Q: What surface does this nanobody cover on its target, the Holliday junction resolvase RecU from Entomoplasmatales?

Target sequence: MIPLKNKGMFLETILNITNKKYNDENICLVNKIPTNFKILSNEFSDKRTFVFDQNYNCDYIGVYKGEYIEFEAKETSKKYFDFNLIRNNQNEKMQKVNNYGGLSFLIIYFSEFETYFLADYISVKQWVFNNKKRVPYEWFTKFAYEIFLSSDLKLDYLKGINNILKK

Starting nanobody: QVQLVESGGGLVQAGGSLRLSCAASGSTLGGGMNGWYRQAPGKERELVAAILGKRGKAYYADSVKGRFTISRDNAKNTVYLQMNSLKPEDTAVYYCAAHDIRDSYDYWGQGTQVTVSS

A: It covers the target's N-terminal stretch, the following helix around Phe10, strands and loops near Glu75 and Glu114, and the loop from Leu149 to Leu153. Numbering is sequential along each chain, not by an antibody scheme. Every structure here is computed, and each verdict on binding is a prediction drawn from it, not a measurement.

Q: What does H99R do? In the binder's CDR3, His99 rests against target Gly8, Phe10 and Glu75, and hydrogen-bonds to that glutamate.

A: Predicted affinity decreases sharply. No reliable complex emerges, perhaps because arginine fits this site less well than histidine's compact ring.

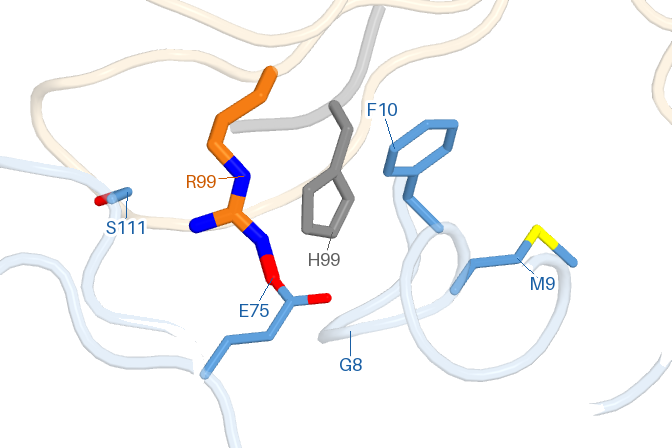
H99R near target Gly8, Met9, Phe10 and Glu75, with the old side chain gray, the new one orange and target residues blue. These views use one predicted model apiece and draw its polar contacts as dashes; the text counts only contacts that most of the models share.

Q: And R102H? Arg102, also in CDR3, only grazes target Ser77.

A: The swap is predicted to be neutral. Histidine is just as peripheral, so probably little is at stake.

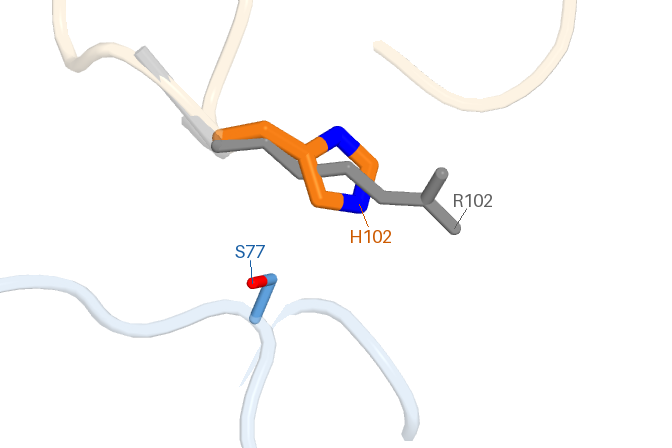
R102H beside target Ser77.

Q: What about Y59H with Y105T? CDR2's Tyr59 lies on target Leu149, Ser150, Ser151 and Leu153, and CDR3's Tyr105 on target Lys5, Asn6 and Lys7.

A: The pair is predicted to be strongly deleterious. The binder has no dependable placement. Lost aromatic packing may matter, but neither swap can be singled out.

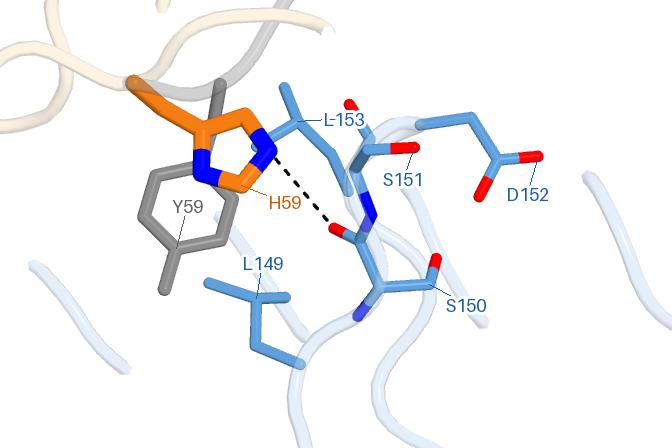
Y59H beside target residues Leu149 to Leu153.

Q: How does S104P fare? Ser104 in CDR3 makes a backbone-to-backbone hydrogen bond with target Gly8.

A: Predicted affinity decreases steeply, and the binding mode becomes uncertain. Proline lacks an amide hydrogen and restricts the backbone, either of which could disrupt that pairing.

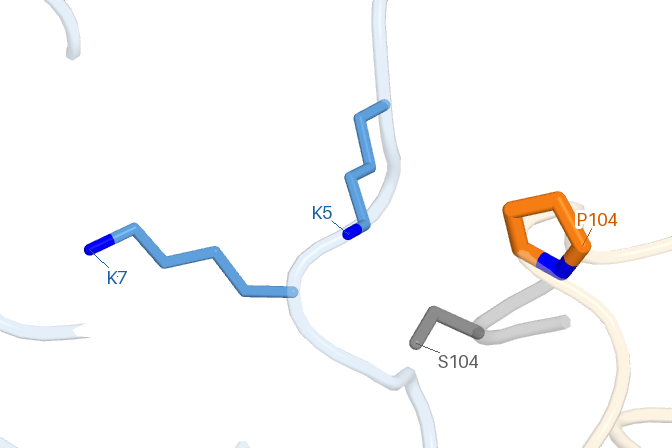
S104P near target Lys5 and Lys7.

Q: What happens with I101L? CDR3's Ile101 nestles against target Glu75, Thr76, Ser77 and Tyr109.

A: It is predicted to be deleterious. Leucine gives up those contacts for target Ser111, suggesting that isoleucine's branching near the backbone matters beyond hydrophobicity.

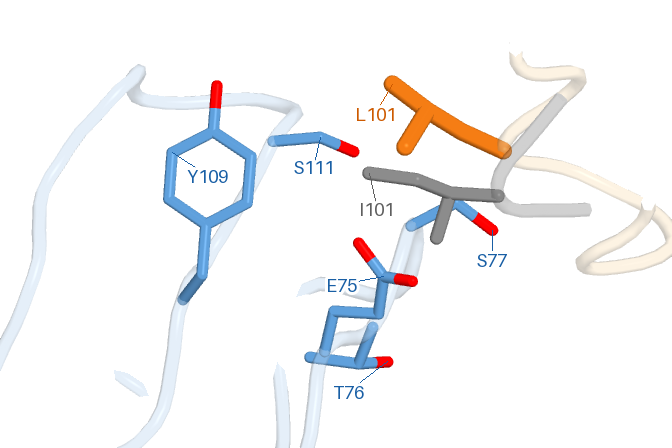
I101L among target Glu75, Thr76, Ser77, Tyr109 and Ser111.

Q: And G53S with S104I? Gly53 in CDR2 brushes target Glu114, while Ser104 pairs with target Gly8's backbone.

A: Predicted affinity decreases greatly, with no trustworthy pose. Position 104 may need a small, flexible residue, but losing the glycine could also be responsible.

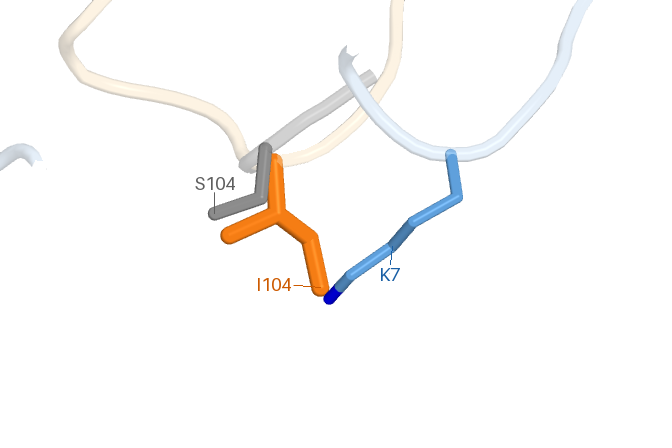
S104I near target Lys7, with the variant overlaid on the earlier design's pose.

Q: What does R55K do? Arg55 in CDR2 forms a salt bridge with target Glu114.

A: This swap is predicted to be beneficial, and the design becomes the best so far. Lys55 hydrogen-bonds to target Glu114 through its own backbone. The salt bridge appears dispensable, though the contacts don't explain the gain.

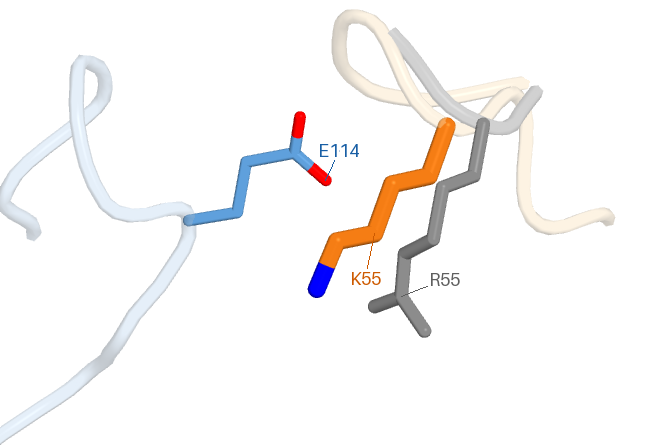
R55K beside target Glu114.

Q: Building on that, what about M33P with Y59G? CDR1's Met33 touches target Phe10, and Tyr59 covers the target's Leu149 loop.

A: Predicted affinity increases, so both swaps carry forward. Pro33 stays on target Phe10, while Gly59 only skims target Ser151 and Leu153. Binder Leu52 now reaches target Leu149, Ile101 adds target Ser111, and Asp106 bonds to target Met9's backbone, although His99 loses touch with that methionine. Smaller residues may let the binder settle differently, but neither swap alone can be credited.

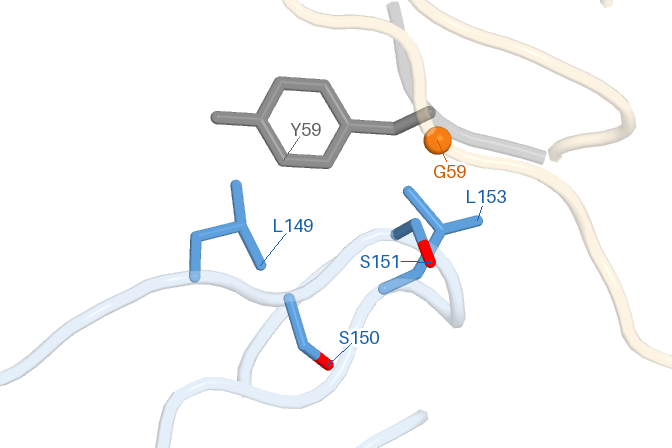
Y59G beside target Leu149, Ser150, Ser151 and Leu153.

Q: How about A50F with A58S, both in CDR2? Ala50 sits on target Phe10, and Ala58 has marginal contact with target Ser151.

A: Against the best design so far, the pair is predicted to be deleterious. Ser58 stays marginal, while Phe50 spreads across target Phe10, Leu149 and Leu153. Binder Gly53 and Lys54 gain hydrogen bonds to target Glu114 and Glu112 respectively, but Leu52 loses target Leu149, possibly crowded out.

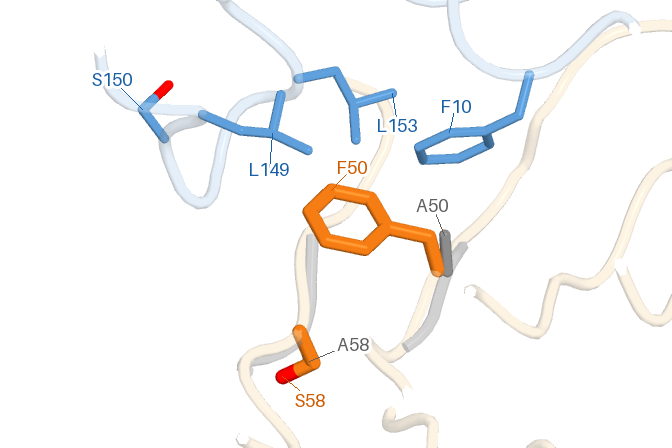
A50F and A58S with target Phe10, Leu149, Ser150 and Leu153.

Q: And A50F alone, replacing that alanine on target Phe10?

A: Predicted affinity decreases here too, so this swap suffices for a loss. The ring makes the same contacts, Gly53 again bonds to target Glu114, and Leu52 again leaves target Leu149. Extra bulk seems to displace useful packing.

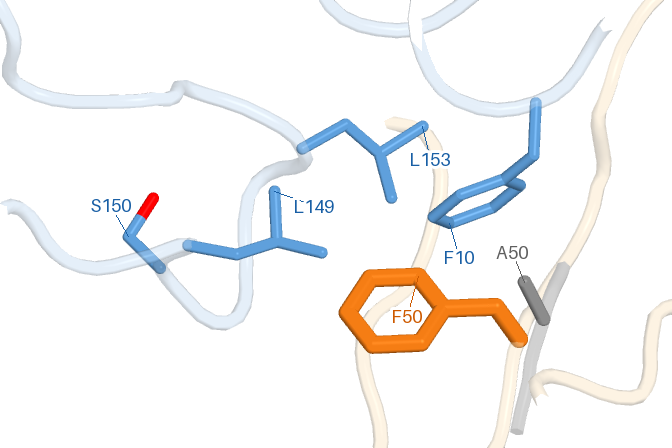
A50F among target Phe10, Leu149, Ser150 and Leu153.

Q: What does D106V do? CDR3's Asp106 pairs backbones with target Asn6, lies against target Gly8 and hydrogen-bonds to target Met9's backbone.

A: It is predicted to be beneficial, and joins the best design so far. Valine keeps the Asn6 and Gly8 contacts but drops the Met9 bond. Binder Asp103 gains a backbone hydrogen bond to target Lys7, while His99 loses its bond to target Glu75. Valine may suit this strand-like pairing and avoid the cost of burying a charge.

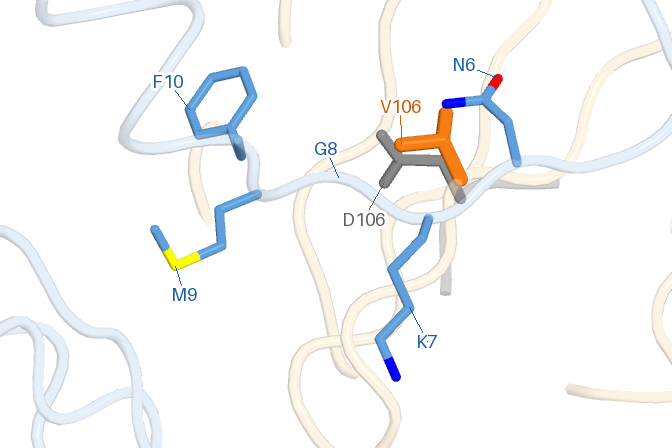
D106V beside target residues Asn6 to Phe10.

Q: And D103T, at the CDR3 aspartate whose backbone bonds to target Lys7?

A: Predicted affinity is essentially unchanged. Threonine keeps the bond, which presumably needs no particular side chain.

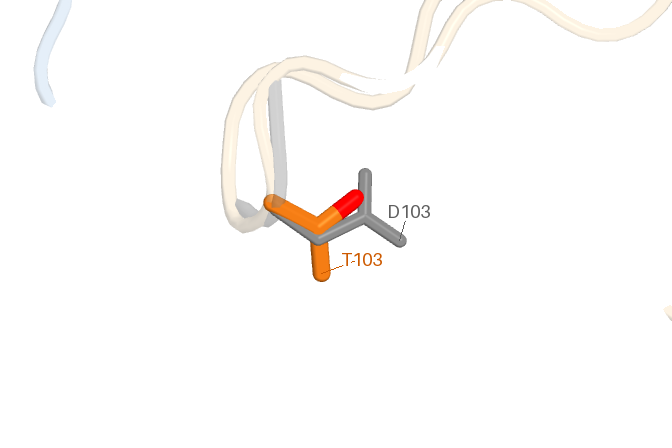
D103T, with no target residue close enough to be drawn.

Q: What about Y107R? Tyr107 in CDR3 leans on target Lys5.

A: The effect is predicted to be neutral. Arginine still lies along the lysine, and the neighboring positive charges seem tolerated, perhaps because water can screen them.

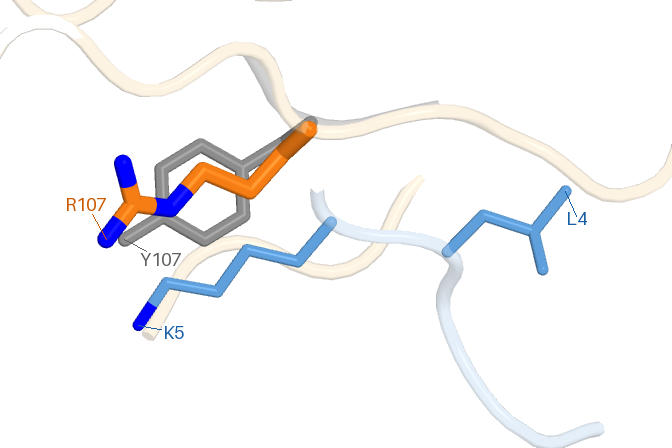
Y107R near target Leu4 and Lys5.

Q: How does P33L fare? Pro33 rests on target Phe10.

A: Predicted affinity decreases. Leucine touches the same ring, so contacts offer no explanation; proline's compactness or rigidity may help.

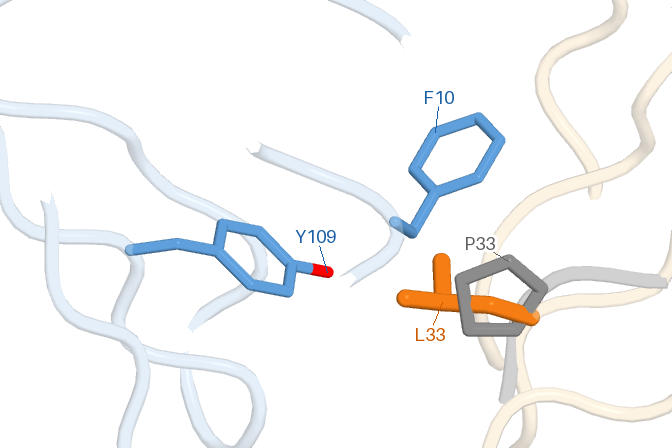
P33L near target Phe10 and Tyr109.

Q: And R102T, at the arginine that grazes target Ser77?

A: This is predicted to be neutral. Threonine adds a hydrogen bond to that serine, probably worth little where water competes for it.

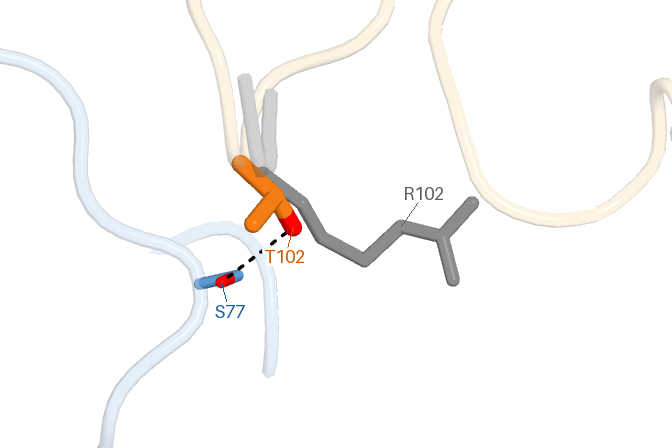
R102T beside target Ser77.

Q: What happens with H99Q? His99 now packs against target Phe10.

A: The swap is predicted to be severely deleterious. Glutamine touches target Met9 and Phe10, and hydrogen-bonds to target Glu75 and Phe10's backbone. However, binder Ile101 loses target Ser77 and Ser111, and Asp103 loses its bond to target Lys7. Histidine's ring may hold CDR3 in place as neither glutamine nor arginine does.

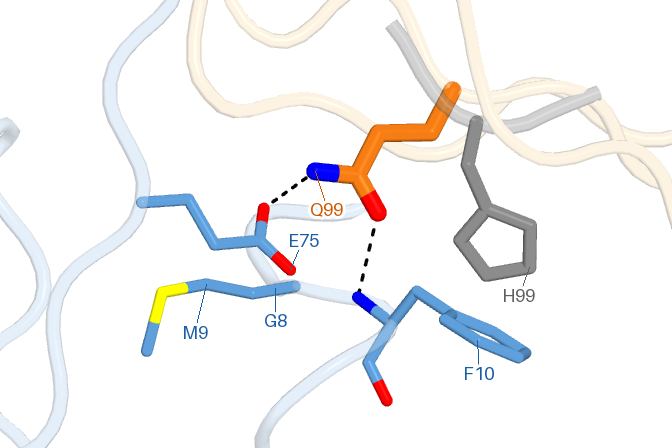
H99Q among target Gly8, Met9, Phe10 and Glu75.

Q: What about L52W? Leu52 in CDR2 bridges target Phe10 and Leu149.

A: Predicted affinity stays about level. Tryptophan keeps only Leu149, and binder Lys57 loses its hydrogen bond to that residue's backbone. The larger ring may make up for those losses.

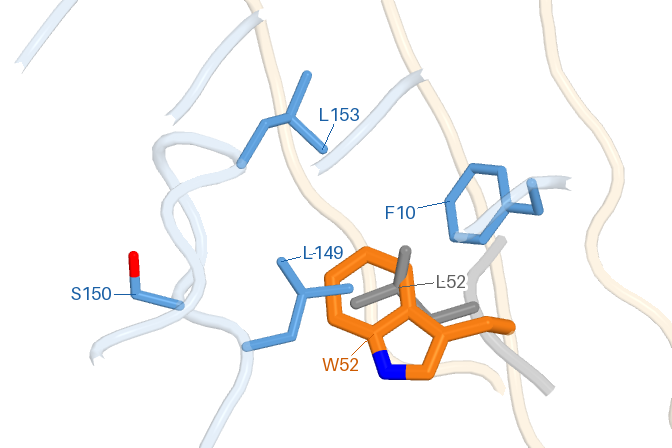
L52W near target Phe10, Leu149, Ser150 and Leu153.

Q: And Y107H, at the tyrosine against target Lys5?

A: It is predicted to be neutral. Histidine keeps the contact, and binder Ser104 gains a hydrogen bond to target Glu75. Like arginine, it apparently supplies enough surface for the lysine.

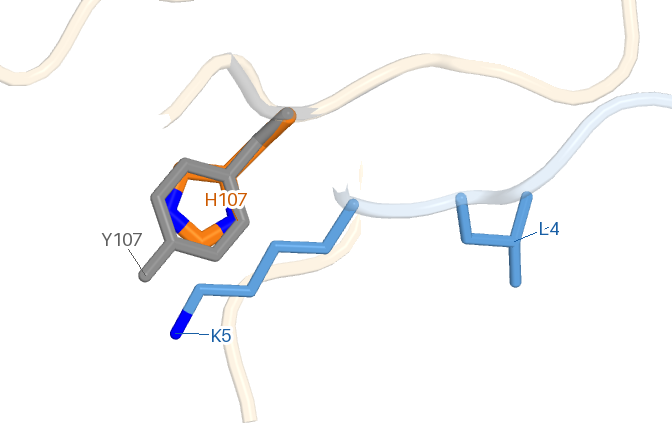
Y107H near target Leu4 and Lys5.

Q: Which design is best overall?

A: The one carrying M33P, R55K, Y59G and D106V. Its modelled interface is confident, and its predicted affinity increases greatly over the start.

Final sequence: QVQLVESGGGLVQAGGSLRLSCAASGSTLGGGPNGWYRQAPGKERELVAAILGKKGKAGYADSVKGRFTISRDNAKNTVYLQMNSLKPEDTAVYYCAAHDIRDSYVYWGQGTQVTVSS

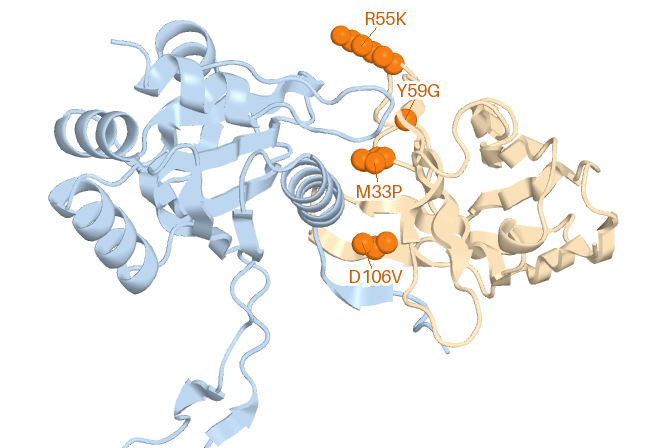
The whole final complex, with the target pale blue, the binder pale orange and side chains that differ from the start as orange spheres.

Q: What does this target want from a binder?

A: The predictions favor backbone pairing along the target's N-terminal stretch, through binder Ser104, Val106 and Trp108, with valine preferred to aspartate at 106. Around target Phe10 they favor compact residues: binder Pro33, Ala50 and His99. Binder Ile101 supplies a branched hydrophobe against target Glu75 to Ser77 and Tyr109, and lysine is preferred to arginine at binder position 55, near target Glu114. Gly59 is supported only alongside Pro33.

The binder's framework also contributes in the model, though no swap probes it: Leu47 lies on target Thr13, Ile17 and Leu153, Asp62 forms a salt bridge with target Lys21, and Tyr60 and Lys65 bond to target Ser151.

Binder positions 52, 102, 103 and 107 tolerate the swaps tried. The predictions disfavor arginine or glutamine at 99, proline at 104, leucine at 33 or 101, and phenylalanine at 50. Added contacts bring no predicted gain when they cost neighboring residues theirs.